# Nanobody substitutions against a bacterial DUF5615 domain-containing protein

Target, a bacterial DUF5615 domain-containing protein (possibly a single domain of it): MRVLFDQGTPAPLREHLPGCEVRTAFEMGWSRLKNGELLAMADHDFDVLVTTDQNLRYQQNLTGRKTALLILPTTSWPRLRSRVADIAAALGGMKAGDYLELP

Starting nanobody (VHH), numbered sequentially along the chain: QVQLQESGGGLVQAGGSLRLSCAASGRTFLVPSMGWFRQAPGKEREFVAAVELRSGSTYYADSVKGRFTISRDNAKNTVFLQMNSLKPEDTAVYYCAGIQRLEGLDNDELYTYWGKGTQVTVSS

The two are predicted to dock like this:
Amino acid sequence: MRVLFDQGTPAPLREHLPGCEVRTAFEMGWSRLKNGELLAMADHDFDVLVTTDQNLRYQQNLTGRKTALLILPTTSWPRLRSRVADIAAALGGMKAGDYLELP
Amino acid sequence: QVQLQESGGGLVQAGGSLRLSCAASGRTFLVPSMGWFRQAPGKEREFVAAVELRSGSTYYADSVKGRFTISRDNAKNTVFLQMNSLKPEDTAVYYCAGIQRLEGLDNDELYTYWGKGTQVTVSS
């Protein structure tokens, strides 16, 4: 599974996602893209975008998109570290065009 | 991993009412939207109603608009289908289903989680 992290997603999370090939927006040269633009860039190369931008919950821009979207509740790695099992469960079940929010 | 369990089916006379319940358990954050489908013997499964759980936005098949109401109780991880003015044509097995999308909720091929179904029989 090819996974893209936005700038707000803590990089250490990648070490807890076996079976995921993780890239960050920084590694891709996409650090300046807004999340709508980032999702559009990701559509051909990634299966899932992981983001902390909760504004996406108000708009449904996933029609016709292949990259799934996972929204995390916080940018805090210590808080997310206790949730890695839930994050892994979400990623393992996501299909093209899916939308999930971790509470 | 989400499990869905329907209840509230039964036999009712035409013009009567029933209320179906669907309780979700497990990692319920994996189900942002839930719907009801039905299948009568010899017919294809058809969409009945759906709700996006966070917003409460609802969707209905034309055949049930004005008669059926879908609702949710997020504290109990439960979705309800209030069925009023029942007709013999509403006789079917009713399935609760969960989908990992906020749109396309009338397309059963996109649903990931399914209950076992509950029988509704409307006698004339």

All structures and binding effects described here were computed, and none was tested experimentally.

## p.Arg27Tyr

Tyrosine replaced Arg27 in the nanobody's CDR1, which formed a salt bridge with target Asp86 and lay against target Ala89. Predicted binding was weaker than for the starting design. Tyr27 still touched Ala89, but its uncharged side chain could not sustain the salt bridge, the likely cost.

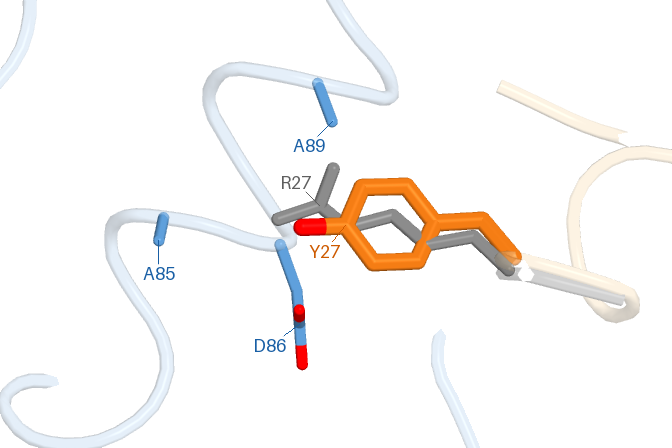
p.Arg27Tyr beside target Ala85, Asp86 and Ala89, with the old side chain gray, the new one orange and target residues blue. Only one of the repeated predictions is pictured each time, with dashes for its possible hydrogen bonds; the text goes by what most predictions agree on, which may be fewer bonds.

## p.Arg27Gly and p.Leu30Arg

This variant changed both Arg27 and its CDR1 neighbor Leu30, which contacted target Ala90. It was predicted to bind more weakly than the starting design. Gly27 made no stable contact, while Arg30 touched target Pro103 and formed a backbone hydrogen bond with target Glu101. Surrounding contacts shifted, and nanobody Pro32 left target Leu100. The missing salt bridge probably contributed, although neither substitution was tested alone.

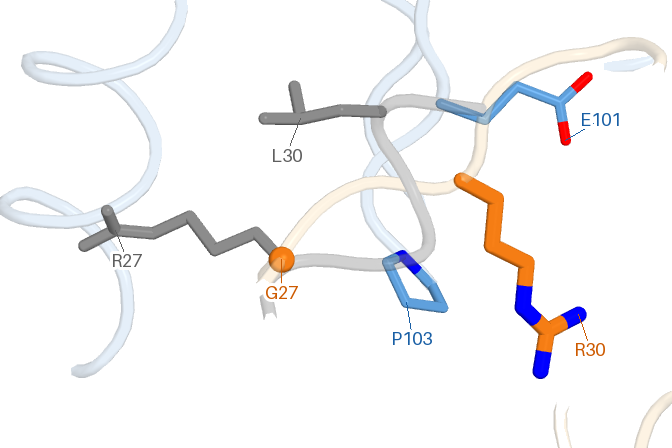
p.Leu30Arg and p.Arg27Gly with target Glu101 and Pro103, the old nanobody superposed on the new pose.

## p.Gln100Arg

Gln100 in CDR3 hydrogen-bonded to target Asp98 and the backbones of target Gly93 and Tyr99, and rested against target Asp98 and Leu100. Arginine here was computed to be unfavorable, so the starting design was retained. It kept most contacts and reached the target Ala90 backbone, but lost the Asp98 hydrogen bond, possibly a poor exchange in this context.

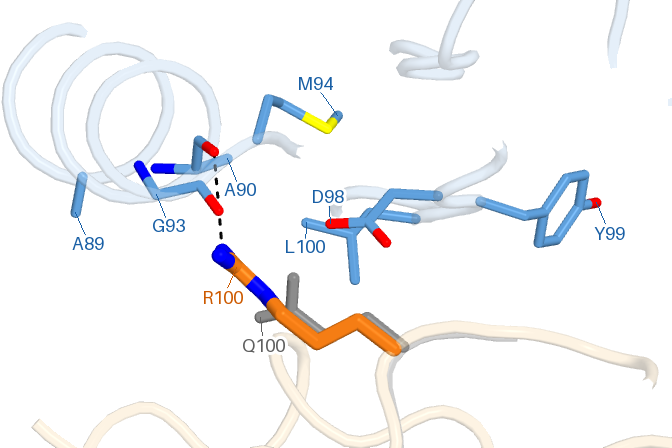
p.Gln100Arg among target residues including Ala90, Gly93, Asp98, Tyr99 and Leu100.

## p.Ser55Glu and p.Thr112Asp

Two acidic residues replaced Ser55 in CDR2, which had no stable target contact, and Thr112 in CDR3, which hydrogen-bonded to target Lys95. The variant was predicted to bind more tightly and became the best design so far. Glu55 lay against target Tyr58 and hydrogen-bonded to it. Asp112 formed a salt bridge with Lys95, despite the nearby negative charge of target Asp98. Either new interaction, or both, could explain the gain.

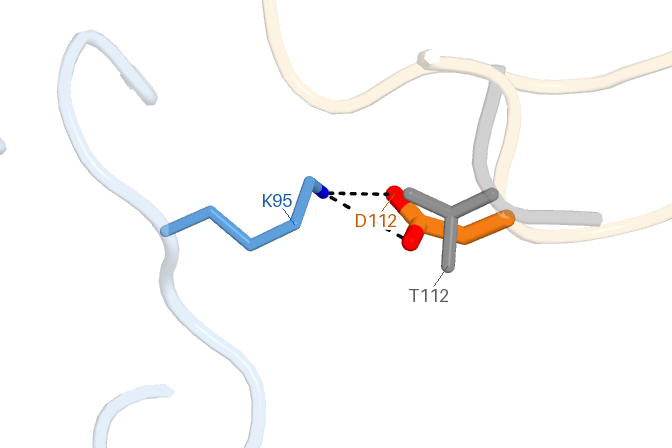
p.Thr112Asp beside target Lys95.

## p.Phe29Asp and p.Leu102Gly

Phe29 in CDR1 sat against target Asp86, Ala90, Leu102 and Pro103, while the nanobody's own Leu102, in CDR3, contacted target Arg57 and Tyr99. With both replaced, predicted binding was much weaker than for the best design so far, and no reliable pose emerged. Removing two hydrophobic side chains and placing a carboxylate near Asp86 may all have contributed.

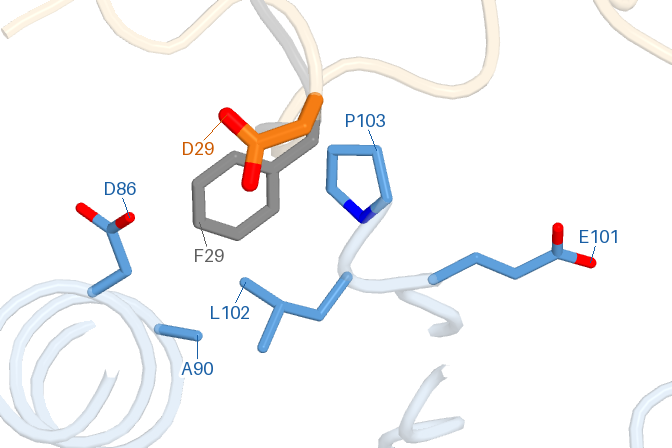
p.Phe29Asp superposed on the earlier pose, with target Asp86, Ala90, Leu102 and Pro103.

## p.Phe29Met

Methionine alone was substituted for Phe29, in the same largely nonpolar target patch. The change was computed to be strongly unfavorable, and the nanobody could not be placed with confidence. Hydrophobicity by itself seemed insufficient, perhaps because a flexible chain cannot reproduce a broad, rigid ring.

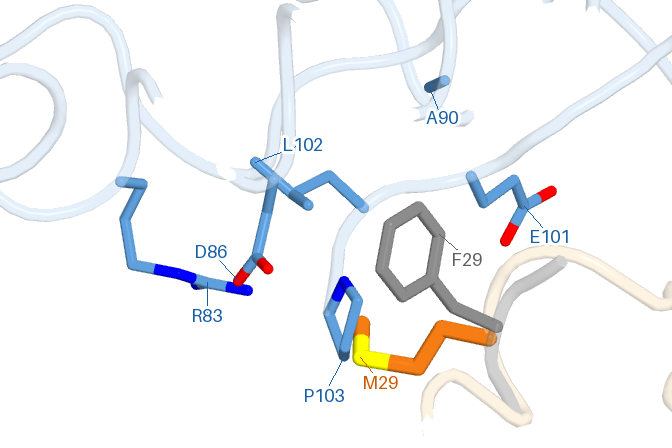
p.Phe29Met superposed on the earlier pose, with target Asp86, Ala90, Leu102 and Pro103.

## p.Gln100Phe

Phenylalanine replaced nanobody Gln100, the hydrogen-bonding partner of target Gly93, Asp98 and Tyr99. The variant was predicted to bind far more weakly, with an uncertain binding mode. A phenyl ring lacks hydrogen-bonding groups and may have left the target's polar atoms unsatisfied.

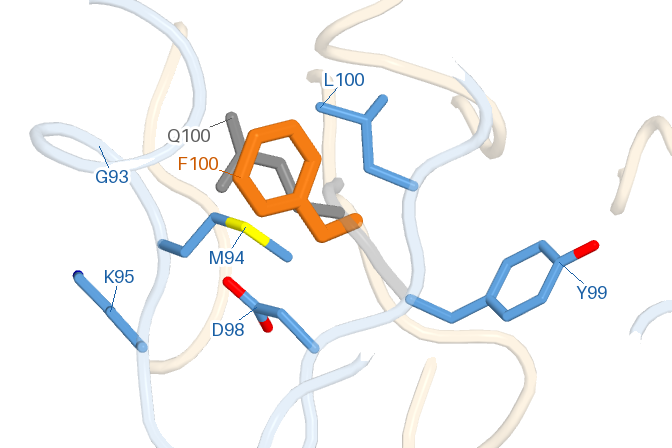
p.Gln100Phe near target Gly93, Asp98, Tyr99 and Leu100.

## p.Arg54Lys

Arg54 in CDR2 formed a salt bridge with target Glu101 while touching the similarly charged target Arg57. Lysine gave stronger predicted binding and was carried forward with Glu55 and Asp112. The contacts were unchanged and did not explain the gain, although a smaller cationic group might fit more easily beside Arg57.

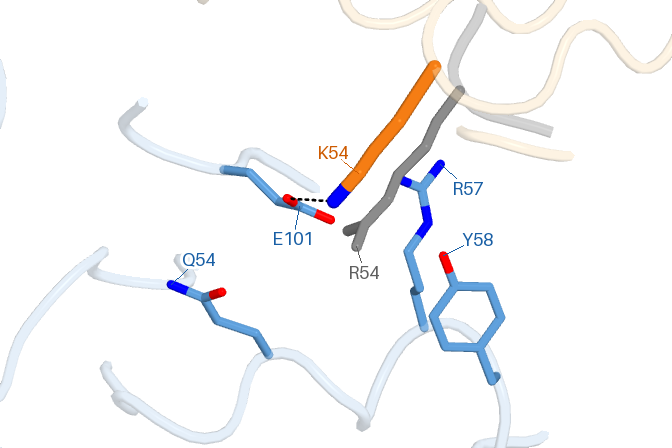
p.Arg54Lys with target Gln54, Arg57, Tyr58 and Glu101.

## p.Arg101Leu

Arg101 in CDR3 formed a salt bridge with target Asp98, hydrogen-bonded to the target Ala96 backbone and touched target Gly97. Leucine was computed to be highly unfavorable relative to the best design so far, and yielded no dependable complex. This target loop probably needed the charge and hydrogen-bond donors that arginine supplied.

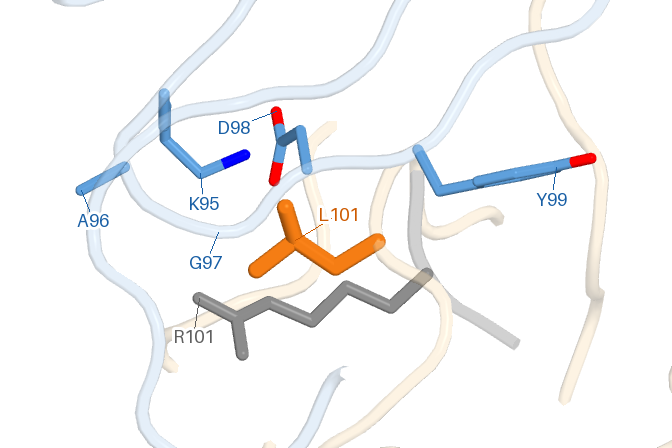
p.Arg101Leu superposed on the earlier pose, with target Ala96, Gly97 and Asp98.

## p.Arg101Asn and p.Asp112Trp

These CDR3 substitutions replaced Arg101, paired with target Asp98, and Asp112, paired with target Lys95. Predicted binding was far weaker, and the pose was unresolved. Neither neutral replacement could form a salt bridge with this target loop, a plausible cause, though their separate effects were unknown.

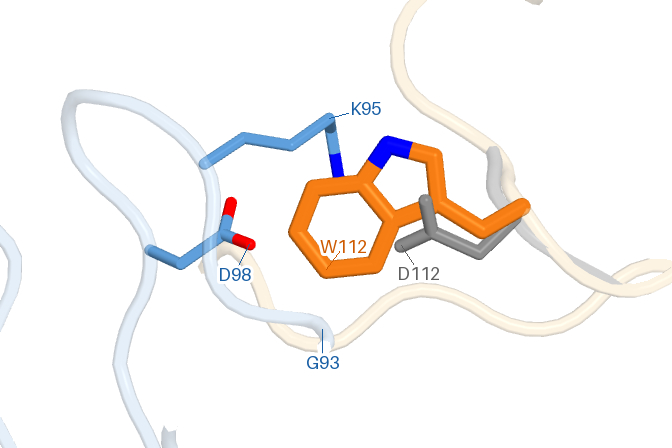
p.Asp112Trp superposed on the earlier pose, with target Gly93, Lys95 and Asp98.

## p.Glu52Tyr

In the best design so far, Glu52 in CDR2 formed a salt bridge with target Arg57. The tyrosine variant was predicted to bind more weakly. Tyr52 lay against Arg57 and hydrogen-bonded to it, while nanobody Glu103 gained a hydrogen bond to the target Gly64 backbone and Gln100 lost its bond to target Gly93. The new contacts apparently did not compensate for the lost charge pair.

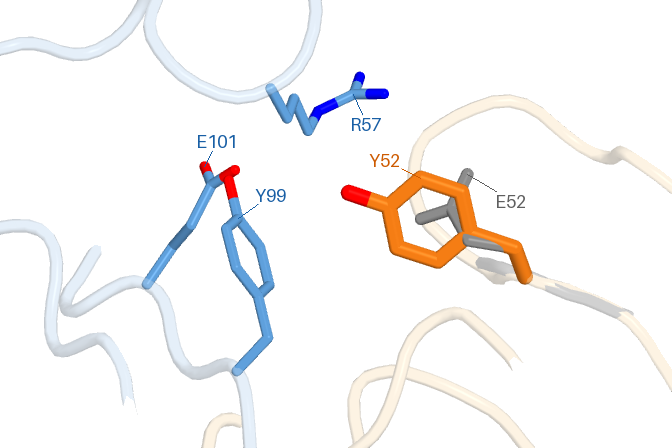
p.Glu52Tyr with target Arg57, Tyr99 and Glu101.

## p.Lys54Asn and p.Leu102Gly

Nanobody Lys54 paired with target Glu101 and touched target Arg57, and nanobody Leu102 contacted target Arg57 and Tyr99. Replacing both was computed to be very unfavorable and left the docking uncertain. The likely losses were a salt bridge and hydrophobic packing. Because glycine at 102 was only tested in pairs, its share remained unclear.

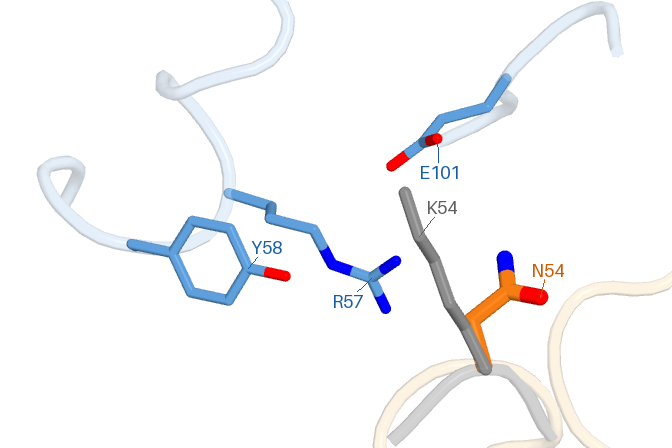
p.Lys54Asn superposed on the earlier pose, with target Arg57, Tyr58 and Glu101.

## p.Glu55Tyr

Tyrosine replaced Glu55, the CDR2 residue that touched and hydrogen-bonded to target Tyr58. Predicted binding was weaker. Tyr55 instead contacted target Arg57 and Glu101, hydrogen-bonding to the latter, and nanobody Lys54 no longer touched Arg57. The result suggested that the Tyr58 interaction, or the negative charge, was worth more than these new contacts.

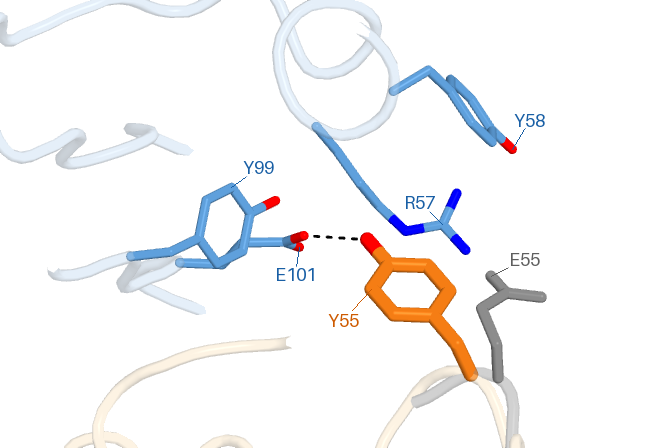
p.Glu55Tyr with target Arg57, Tyr58, Tyr99 and Glu101.

## p.Pro32Leu

Pro32 in CDR1 rested on target Leu100. With leucine there, the nanobody was predicted to bind much more weakly and had no well-defined pose. Proline may have held the loop in shape, or the larger leucine may not have fitted.

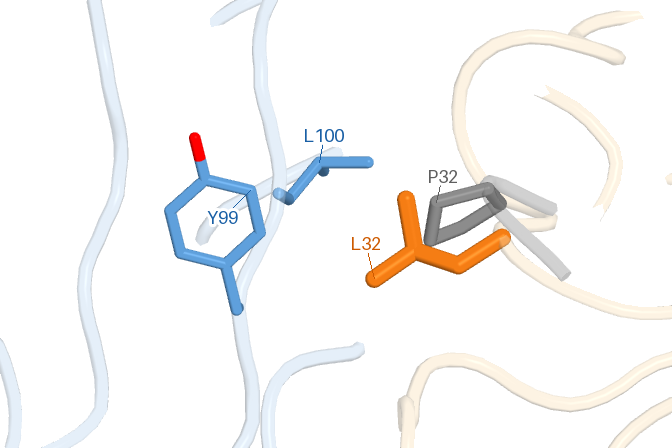
p.Pro32Leu beside target Tyr99 and Leu100.

## p.Phe29Ile and p.Glu52Leu

Aliphatic residues replaced nanobody Phe29, which contacted target Asp86, Leu102 and Pro103, and Glu52, the partner of target Arg57. The combination was computed to be strongly unfavorable, with no trustworthy placement. It removed an aromatic ring and a salt bridge, and earlier single substitutions suggested that either loss could matter.

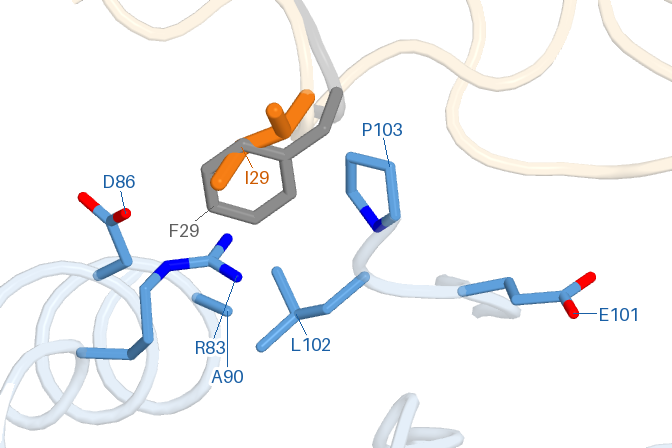
p.Phe29Ile near target Asp86, Ala90, Leu102 and Pro103.

## p.Arg27Val

Valine replaced Arg27, the CDR1 contact for target Asp86 and Ala89. Predicted binding was much weaker. Val27 engaged neither consistently. Although nanobody Pro32 gained contact with target Tyr99, Phe29 left target Pro103, Leu30 left target Ala90, and Gln100 lost its bond to target Gly93. Arginine thus appeared to help position its neighbors as well as supply a salt bridge.

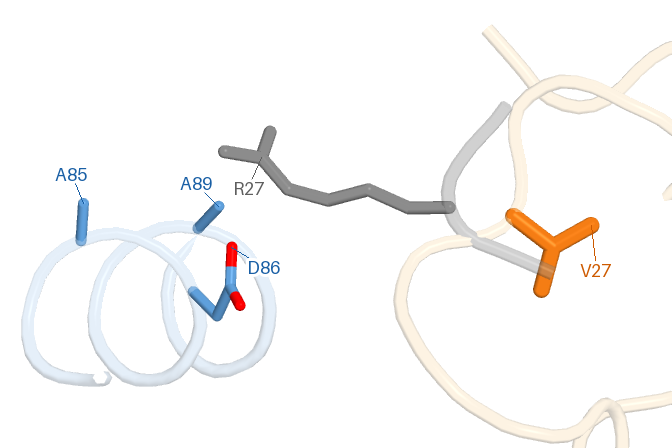
p.Arg27Val with target Ala85, Asp86 and Ala89.

## p.Phe29Leu

Leucine took the place of nanobody Phe29 against target Asp86, Leu102 and Pro103. This variant was predicted to bind far more weakly, and its orientation could not be established. As with methionine, a smaller nonaromatic side chain probably filled the site inadequately.

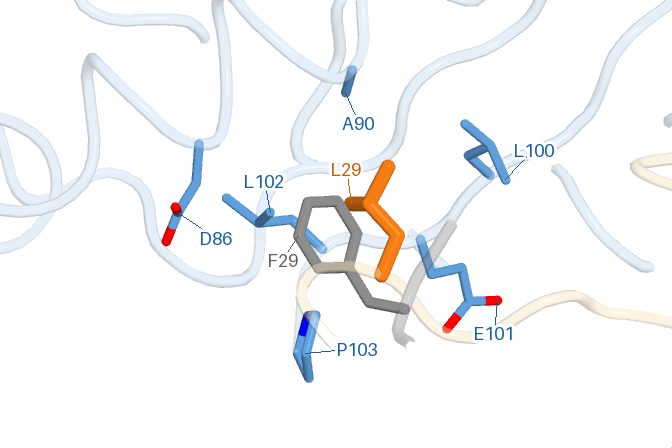
p.Phe29Leu near target Asp86, Ala90, Leu102 and Pro103.

## p.Gln100Arg with Lys54, Glu55 and Asp112

Arginine again replaced nanobody Gln100, which still bonded to target Gly93, Asp98 and Tyr99, now in the best design so far. Predicted binding was essentially unchanged, and glutamine was kept. Arg100 made the same contacts as before, while nanobody Arg101 lost its salt bridge with target Asp98 and Lys54 stopped touching target Arg57. These contacts did not explain why arginine was better tolerated here.

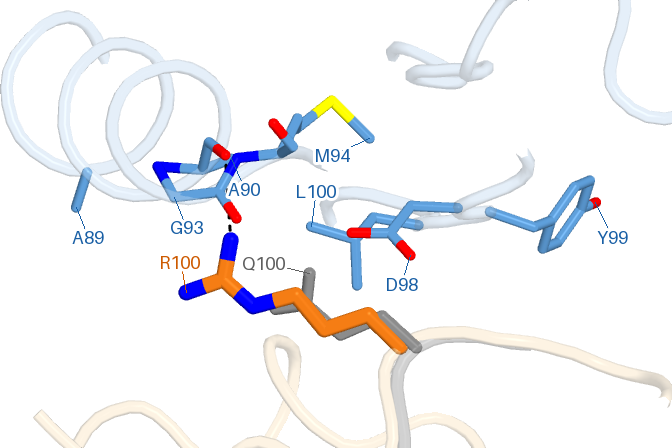
p.Gln100Arg among target residues including Ala90, Gly93, Asp98, Tyr99 and Leu100.

## p.Leu102Phe

Phenylalanine replaced CDR3 Leu102, which lay against target Arg57 and Tyr99. The substitution was computed to be favorable and was retained. Phe102 preserved both contacts and also reached target Leu62, while nanobody Lys54 was no longer close to Arg57. Fuller packing by the larger ring, perhaps with reduced charge repulsion, was the likely reason.

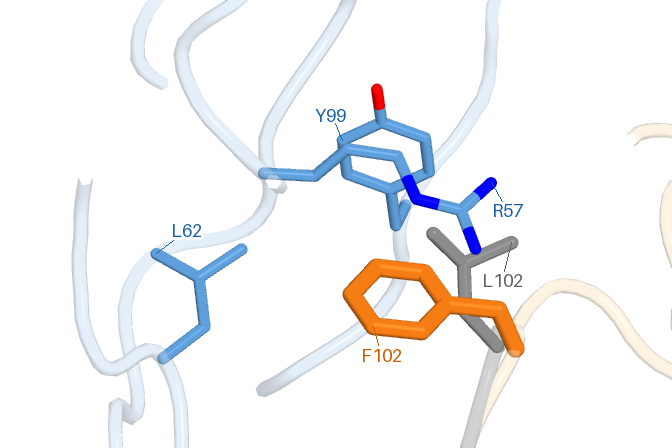
p.Leu102Phe with target Arg57, Leu62 and Tyr99.

## Final design and target preferences

The best design overall carried p.Arg54Lys, p.Ser55Glu, p.Leu102Phe and p.Thr112Asp. It was predicted to bind much more tightly than the starting nanobody, with a confidently modeled interface.

Final sequence: QVQLQESGGGLVQAGGSLRLSCAASGRTFLVPSMGWFRQAPGKEREFVAAVELKEGSTYYADSVKGRFTISRDNAKNTVFLQMNSLKPEDTAVYYCAGIQRFEGLDNDELYDYWGKGTQVTVSS

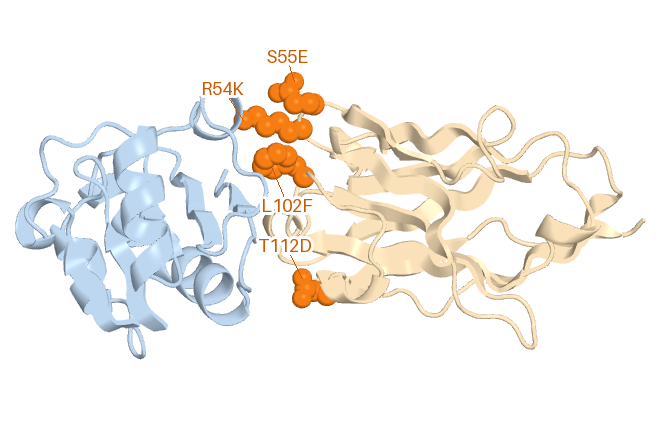
The final complex, with the target pale blue, the nanobody pale orange and side chains differing from the start as orange spheres.

The predictions favored aromatic packing supported by complementary charges. In CDR1, they favored Phe29 against target Asp86, Ala90, Leu102 and Pro103, Arg27 paired with target Asp86, and compact Pro32 on target Leu100. In CDR2, they favored acidic Glu52 for target Arg57, lysine over arginine at 54 for target Glu101, and hydrogen-bonding Glu55 for target Tyr58.

In CDR3, the models favored a polar residue at 100, with glutamine at least as good as arginine, along with Arg101 for target Asp98 and Phe102 against target Arg57, Leu62 and Tyr99. Asp112 complemented target Lys95, although its contribution was never isolated.

The changes to avoid, according to these predictions, were nonaromatic residues at nanobody position 29, even hydrophobic ones, leucine at 32, nonpolar residues at 100 or 101, tyrosine at 55, and neutral replacements for the salt-bridging residues.